# Fitting an antibody to the active-site face of thioredoxin

The surface this antibody Fv covers on *Beijerinckia* thioredoxin surrounds the Trp-Cys-Gly-Pro-Cys active site, where a loop runs into a helix. Neighbouring loops add acidic side chains and exposed backbone. Every structure and binding effect described here comes from computation, not measurement.

Target: MPSLKVTDATFARAVIDAGLPVFVDFWADWCGPCHAVAPLLEDLADELQGRVIVAKLNIDENPDTTALQDIHSVPTFKIFKNGELAAQDIGAYTKDALRAWILETIA

Starting antibody: VH: EVQLVESGGGLVQPGKSLKLSCEASGFTDDDNSMHWVRQAPGRGLESVAYISKDGNTKKYADAVKGRFTVSRDNAKNLLFLQMNILKSEDTAMYYCARIDGPNIYWGQGTMVTVSS VL: DIQMTQSPSSLPASLGDRVTINCQASQDIIINLNWYQQKPGKAPKLLIYYGSKLTDGVPSRFSGSGSGRDSSFTISSLESEDIGSYYCQQDSRALPTFGPGTKLEIK

Predicted starting complex, target first:
Amino acid sequence: MPSLKVTDATFARAVIDAGLPVFVDFWADWCGPCHAVAPLLEDLADELQGRVIVAKLNIDENPDTTALQDIHSVPTFKIFKNGELAAQDIGAYTKDALRAWILETIA
Amino acid sequence: EVQLVESGGGLVQPGKSLKLSCEASGFTDDDNSMHWVRQAPGRGLESVAYISKDGNTKKYADAVKGRFTVSRDNAKNLLFLQMNILKSEDTAMYYCARIDGPNIYWGQGTMVTVSS
Amino acid sequence: DIQMTQSPSSLPASLGDRVTINCQASQDIIINLNWYQQKPGKAPKLLIYYGSKLTDGVPSRFSGSGSGRDSSFTISSLESEDIGSYYCQQDSRALPTFGPGTKLEIK
């Protein structure tokens, strides 16, 4: 169903120890592109249910994970497989480009 | 109807302090980050500070670091800017803003004049 | 802080002219760029976000383009209501910062 909210308290369990690959959107409320991509990510969370977990982490509310993940700009996308970083990207994509990137990375 | 209303501006002498307030009303959404932006007479916009919706993350422009402090009281829908050690270059209209991606709301501004 | 510059600082133009304003960031901001219009005595108004997307209700004669460090804003045919000051703003990194502005005047 919807994307998963992740916090400093839940990052290890929700992302590192997850049973599926996890796509993480690092975002902030003052970031225009972050809001433009949000509905696309909700669609993808629904479409890719069972294949990838789509997660979101607000960088202002979660400074510890933001620092540990070395996030300097938003949006930043990271895909984790078996608790390890498999891919990352900065910038904007169409929904189709995001879907292709996710599926290629988790294959 | 959403509104942001700044208050607390005025004429002050260099080296003195002033506290600005911004009251938010009419918003039905969750709280968002709040921002202070200033504009000196005849000059451009300059970001001053922002504070995250939970109040735990604060950032300041280099020109005001160590002198200004942003804070908020979400229960009262108030945003504050404590301005210490005011300088003539701090003379400006001060706006509060609520930025939520493509949605941005501004107050009318409150004028701060720092002059001997 | 990401420093923003704009050129020109003042732009006299005639009605019907094509007007272009340039903006440059001190660091790569990809497409995290907004354009604001400010009329005298009024609060700024967001015209363009996400580098090129028009805010609802903004006439199609306004456009934005660019990526990385360099962006531009264009009015295809200047109208009298377009007089005012224009500011770029980055929203890639905290603190979101503005350019110094371009004052657009009828000559």

Antibody residues carry H: (heavy) or L: (light) and are numbered sequentially along each chain; unprefixed residues are the target's. Each design mutates the reference, the best design so far, and is compared with it.

## Design 1

Does H:p.Asp100Arg + L:p.Asp91Tyr improve on the reference? No, predicted binding declines sharply.

In the reference, L:Asp91 sits against Cys31 and hydrogen-bonds to the Gly32 backbone, while H:Asp100 only grazes Asp29 and His35. Aspartate suits the exposed amides at the start of a helix, where tyrosine may be too bulky. The variant has no reliable pose to confirm this.

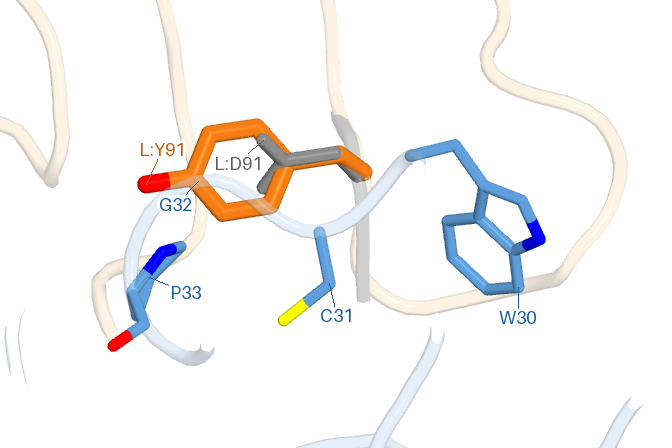
L:p.Asp91Tyr overlaid on the reference pose near Cys31 and Gly32, with the old side chain gray, the new one orange and target residues blue. Throughout, dashed lines are the polar contacts of just the one model drawn; the discussion ignores those that don't recur across predictions.

## Design 2

Which way does binding move with H:p.Asp100Asn + L:p.Tyr50Phe + L:p.Arg93Asp? Steeply downward, by prediction.

L:Tyr50 originally covers Pro33, Ala36 and Ala92, L:Arg93 lies against His72 and Ser73, and H:Asp100 is peripheral. The mutant cannot be placed with confidence, so contacts do not reveal which change hurts.

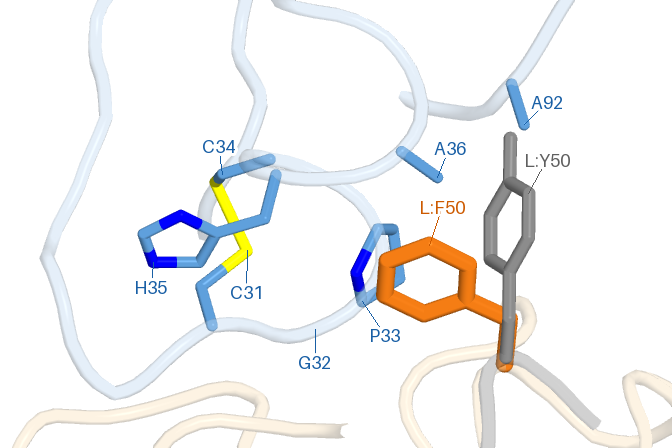
L:p.Tyr50Phe overlaid on the reference pose near Pro33, Ala36 and Ala92.

## Design 3

Would H:p.Ser52Thr + L:p.Ser92Gly bind less well than the reference? No, it is predicted to bind about as well, and the reference stands.

H:Thr52 still touches Asp60. L:Gly92 keeps the backbone-to-backbone hydrogen bond with Val74, which needs no side chain. Elsewhere, H:Tyr50 gains a hydrogen bond to Trp30 while H:Ser33 loses one to Asp29.

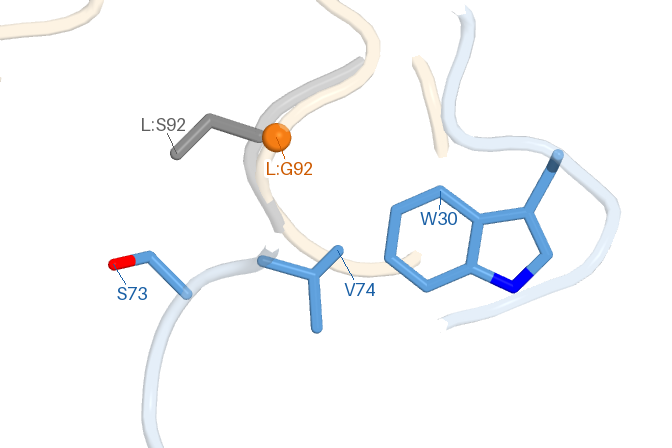
L:p.Ser92Gly beside Trp30, Ser73 and Val74.

## Design 4

Does H:p.Lys53Ser + L:p.Ile30Arg loosen the antibody's hold? No, the modelled hold becomes firmer, and this becomes the reference.

L:Ile30 rested on Ile90 and Gly91; arginine instead hydrogen-bonds to Tyr93 and the Pro75 backbone. H:Ser53 replaces a salt bridge to Glu61 with a hydrogen bond, and H:Tyr50 gains a bond to Trp30. Arginine's reach and multiple donors plausibly suit this edge, though either mutation could supply the gain.

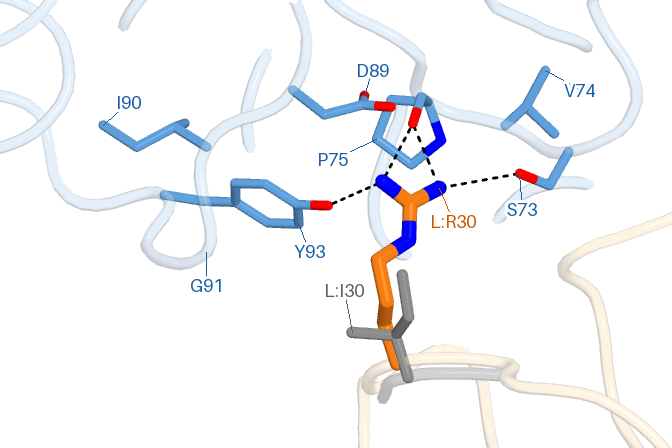
L:p.Ile30Arg among Pro75, Ile90, Gly91 and Tyr93.

## Design 5

Would dropping H:p.Thr57Val + L:p.Arg30Phe + L:p.Ile31Asn mean missing a better binder? No, computed binding falls a long way.

H:Val57 touches Asp60 but lacks the hydroxyl to bond to its backbone. L:Phe30 trades arginine's hydrogen bonds for contact with His72, Ser73 and Ile90, and L:Asn31 lets go of Tyr93. The pose shifts, and H:Tyr50 loses its bonds to Trp30 and Asp60. The new packing apparently cannot repay these losses.

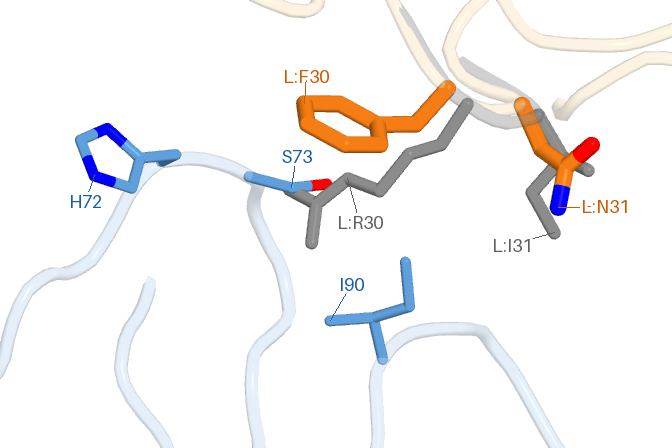
L:p.Arg30Phe + L:p.Ile31Asn near His72, Ser73 and Ile90, with the old binder overlaid on the new pose.

## Design 6

What happens on introducing H:p.Asn103Lys + L:p.Arg93Gln? Predicted binding increases, and both mutations are carried forward.

L:Gln93 lies against His72 and Ser73 just as arginine did, and neither H:Asn103 nor H:Lys103 makes lasting contact with the target. The contacts leave this gain unexplained.

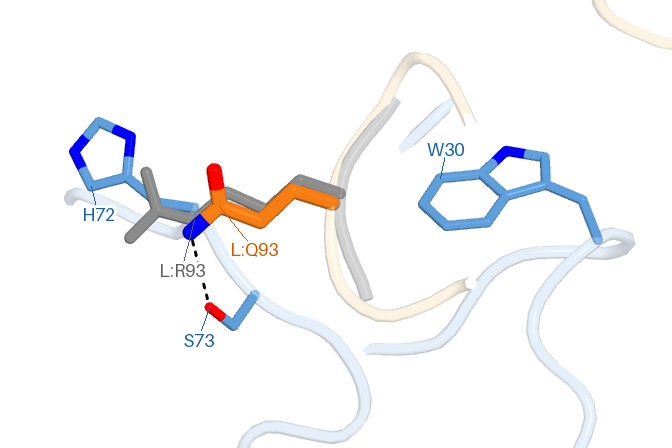
L:p.Arg93Gln beside His72 and Ser73.

## Design 7

Is binding improved by H:p.Pro102Asp + L:p.Asn32Gln? No, it is expected to decline greatly.

L:Asn32 fits against Pro33 and hydrogen-bonds to the Val74 backbone, while H:Pro102 brushes His35. Glutamine may be too long for that bond, and losing proline may loosen CDR-H3, but no dependable pose emerges to test either idea.

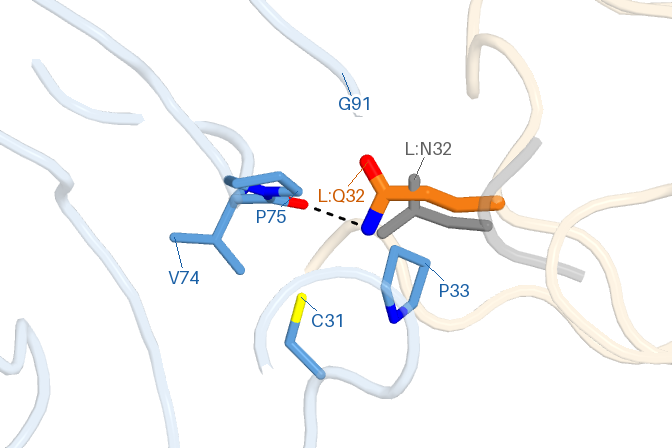
L:p.Asn32Gln near Pro33, Val74 and Pro75.

## Design 8

In which direction does H:p.Ser33Pro + H:p.Thr57Val + L:p.Asn32Gln take binding? Downward: modelled binding deteriorates badly.

The original residues hydrogen-bond to Asp29, Asp60 and Val74 respectively, so three anchors are at risk together. L:Gln32 again appears in a variant with no trustworthy pose, which makes it suspect without isolating it.

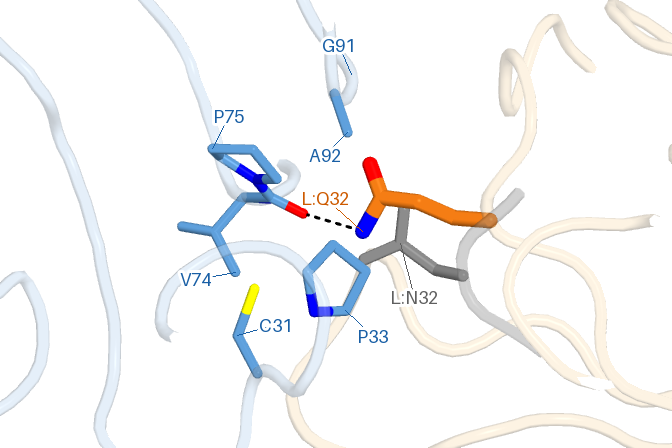
L:p.Asn32Gln near Pro33, Val74 and Ala92.

## Design 9

Would H:p.Ser33Pro + L:p.Ser92Ala bind less well? Yes, far less well in the prediction.

L:Ala92 preserves the backbone bond with Val74. H:Pro33 touches Asp29 but, having no amide hydrogen, loses serine's backbone bond to it. Contacts from H:His35 to Trp30, H:Ser53 to Glu61 and H:Gly101 to the target's His35 also vanish, making proline the likelier cause.

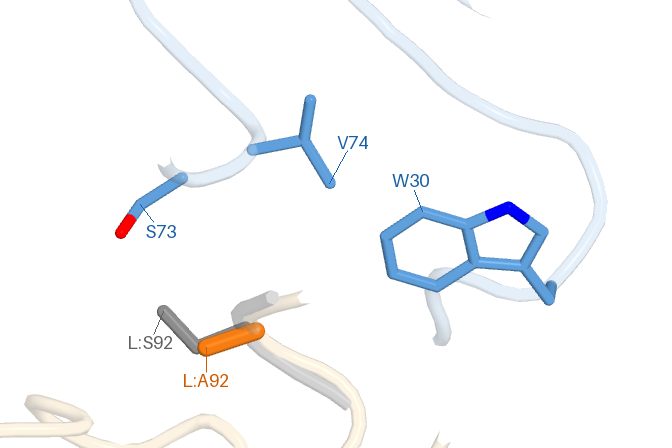
L:p.Ser92Ala beside Ser73 and Val74.

## Design 10

If we skip H:p.Lys59Arg + H:p.Pro102Asp + L:p.Asp91Met, do we miss a better binder? No, predicted binding drops heavily.

H:Lys59 has no stable target contact and H:Pro102 very little, whereas L:Asp91 bonds to the Gly32 backbone. Methionine is a poor substitute for that acceptor, although the variant's placement is too uncertain to assign blame.

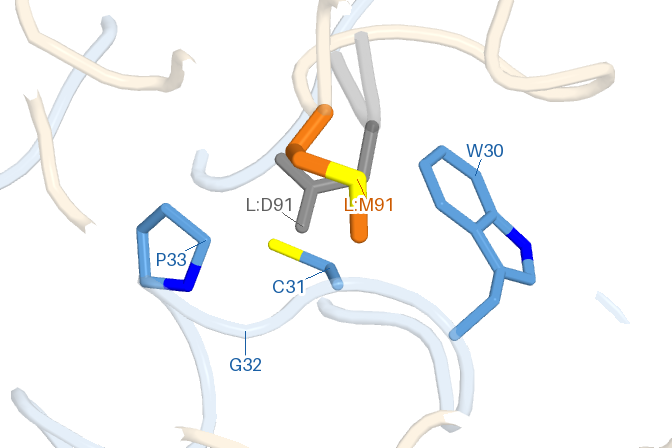
L:p.Asp91Met near Trp30, Cys31 and Gly32.

## Design 11

Does L:p.Ile31Leu + L:p.Tyr50Phe + L:p.Ser92Asn bind better than the reference? Yes, computed binding improves, giving a new reference.

L:Ile31 only skimmed Pro33, but leucine settles against Tyr93. L:Phe50 keeps Pro33 and Ala36 and also reaches Tyr93, while L:Asn92 retains the Val74 bond. Additional contacts link H:Gly101 to Asp29, H:Pro102 to His35 and L:Tyr49 to Gly32. A snugger nonpolar fit is a plausible explanation, with credit belonging to the set.

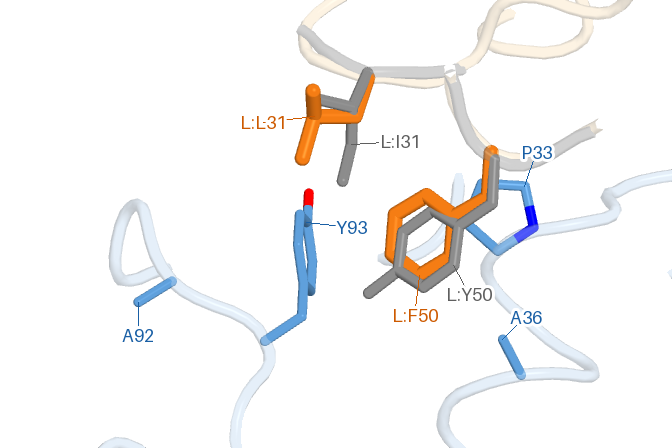
L:p.Tyr50Phe + L:p.Ile31Leu near Pro33, Ala36 and Tyr93.

## Design 12

What does adding H:p.Asn32Tyr + H:p.Tyr50Thr + L:p.Asn92Asp do? Predicted binding decreases severely.

H:Tyr50 both touches and hydrogen-bonds to Trp30 and Asp60; the shorter threonine holds neither. H:Tyr32, like asparagine, hardly meets Asp29. L:Asp92 adds packing and a hydrogen bond at Ser73, but H:Asp54 now sits near the like-charged Glu61. Losing H:Tyr50 probably matters most.

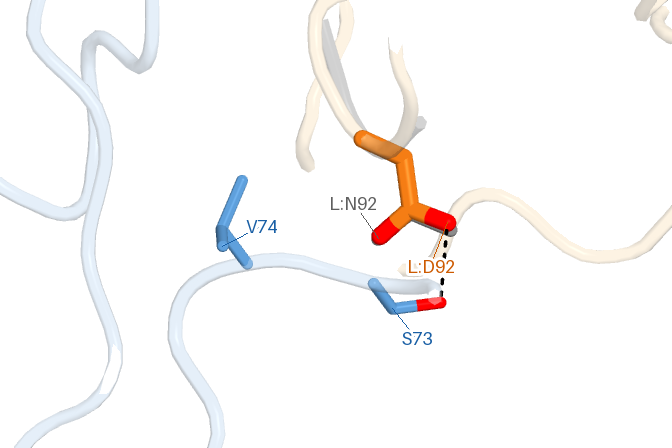
L:p.Asn92Asp beside Ser73 and Val74.

## Design 13

Does H:p.Ile99Arg + L:p.Arg30Thr reduce the hold? Yes, the modelled hold is much weaker.

H:Arg99 gives up isoleucine's packing against Trp30 for a bond to its backbone and contact with His35. L:Thr30 touches Ile90 but forfeits arginine's bonds to Val74, Pro75 and Tyr93. Packing around Asp60 also thins, and H:Asp54 approaches Glu61. Either mutation could be costly.

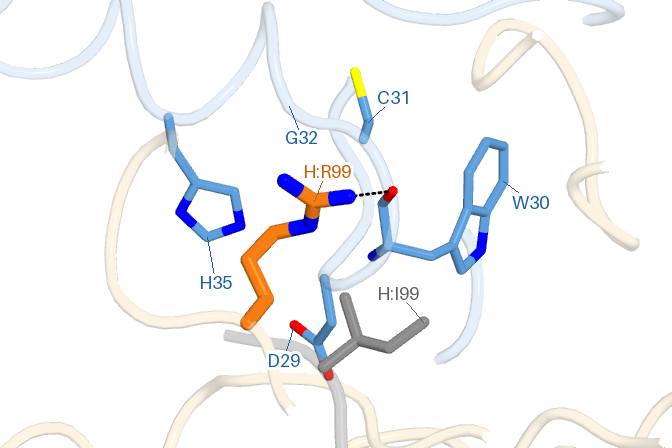
H:p.Ile99Arg near Trp30 and the target's His35.

## Design 14

Which way does H:p.Thr57Glu + L:p.Phe50Met shift binding? Downward: predicted binding deteriorates.

H:Glu57 touches Pro63 and loses threonine's grip on Asp60, perhaps because two acids make poor neighbours. L:Met50 keeps phenylalanine's partners, although L:Tyr49 parts from Gly32 and L:Asp91 from Trp30. A new bond from L:Asn32 to Tyr93 apparently does not compensate.

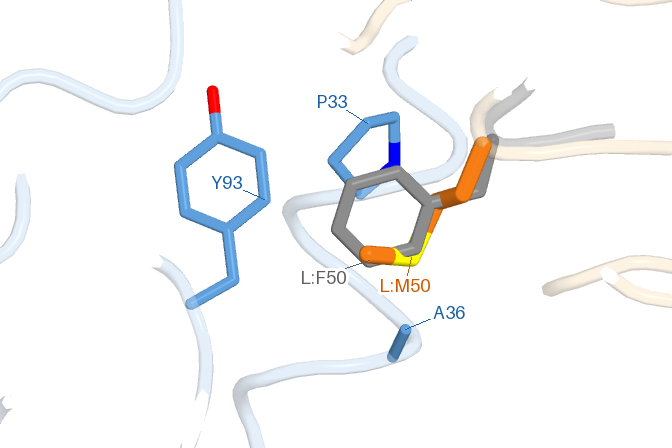
L:p.Phe50Met near Pro33, Ala36 and Tyr93.

## Design 15

Would L:p.Arg30Asn + L:p.Pro96Asp be the weaker binder? Yes, it is expected to be far weaker.

Asparagine is probably too short to reproduce arginine's bonds to Val74, Pro75 and Tyr93, and aspartate puts a charge where L:Pro96 lay against Trp30. Both readings are tentative because no convincing complex is predicted.

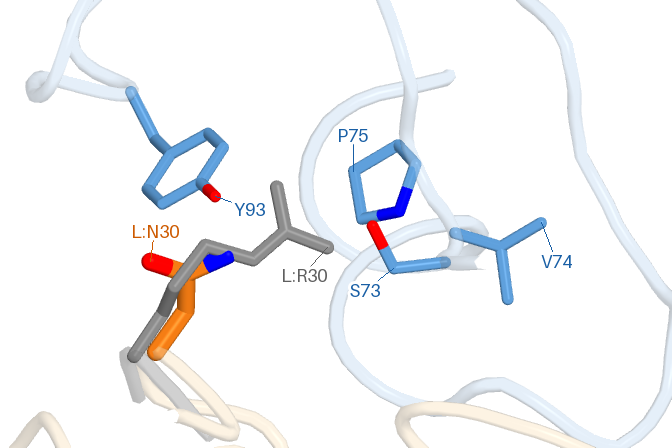
L:p.Arg30Asn overlaid on the reference pose near Val74, Pro75 and Tyr93.

## Design 16

Does H:p.Tyr50Ile + L:p.Asn92Asp weaken the hold? Yes, the computed hold is reduced.

H:Ile50 still touches Trp30 but loses Asp60 and tyrosine's hydrogen bonds. L:Asp92 again adds a bond to Ser73. The decline is milder than in design 12, perhaps because isoleucine preserves packing that threonine could not, though that design also carried H:Tyr32.

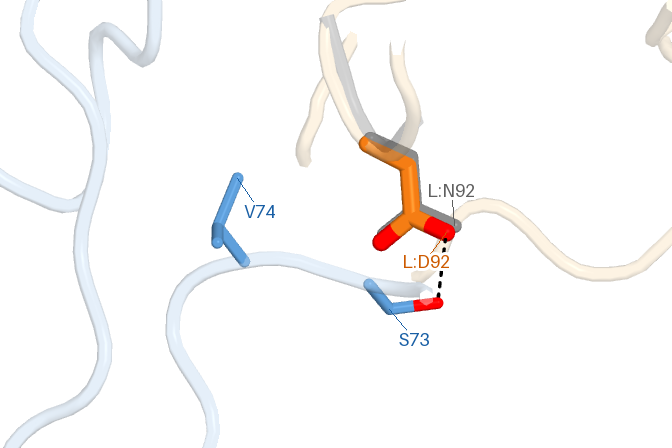
L:p.Asn92Asp next to Ser73 and Val74.

## What this surface wants

The best overall is design 11, predicted to bind far better than the start, with a confidently modelled interface. It carries H:p.Lys53Ser + H:p.Asn103Lys + L:p.Ile30Arg + L:p.Ile31Leu + L:p.Tyr50Phe + L:p.Ser92Asn + L:p.Arg93Gln.

Final antibody: VH: EVQLVESGGGLVQPGKSLKLSCEASGFTDDDNSMHWVRQAPGRGLESVAYISSDGNTKKYADAVKGRFTVSRDNAKNLLFLQMNILKSEDTAMYYCARIDGPKIYWGQGTMVTVSS VL: DIQMTQSPSSLPASLGDRVTINCQASQDIRLNLNWYQQKPGKAPKLLIYFGSKLTDGVPSRFSGSGSGRDSSFTISSLESEDIGSYYCQQDNQALPTFGPGTKLEIK

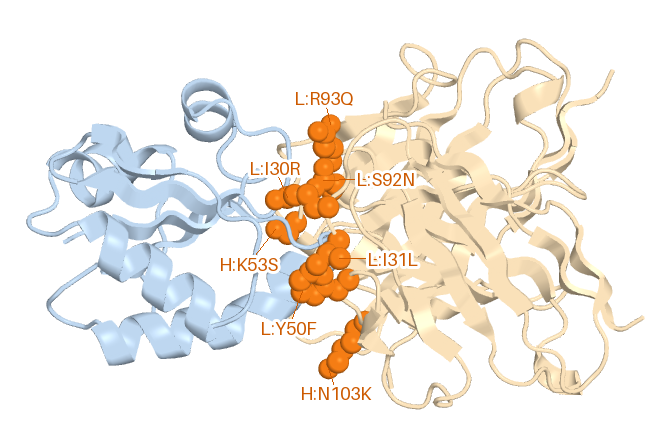
The final complex, with the target pale blue, the antibody pale orange and side chains that differ from the start as orange spheres.

Because mutations always come in groups here, preferences at single positions are inferences. The predictions favor surrounding Trp30 with rings and nonpolar side chains: H:His35, H:Tyr50, H:Ile99, L:Ala94 and L:Pro96. H:Tyr50 is especially apt, since its hydroxyl also bonds to Trp30 and Asp60. A second patch, formed by Pro33, Ala36 and Tyr93, suits the hydrophobic pair L:Phe50 and L:Leu31.

Around these patches, the predictions favor polar side chains of the right length to reach the target's backbone: L:Arg30 for Val74 and Pro75, L:Asn32 for Val74, L:Asp91 for Gly32 and H:Thr57 for Asp60. L:Asn92 bonds through its own backbone, so that position appears more permissive.

They disfavor proline in place of H:Ser33, new charges in the Trp30 pocket, and replacements that strip H:Tyr50 or L:Arg30 of their reach and hydrogen bonds.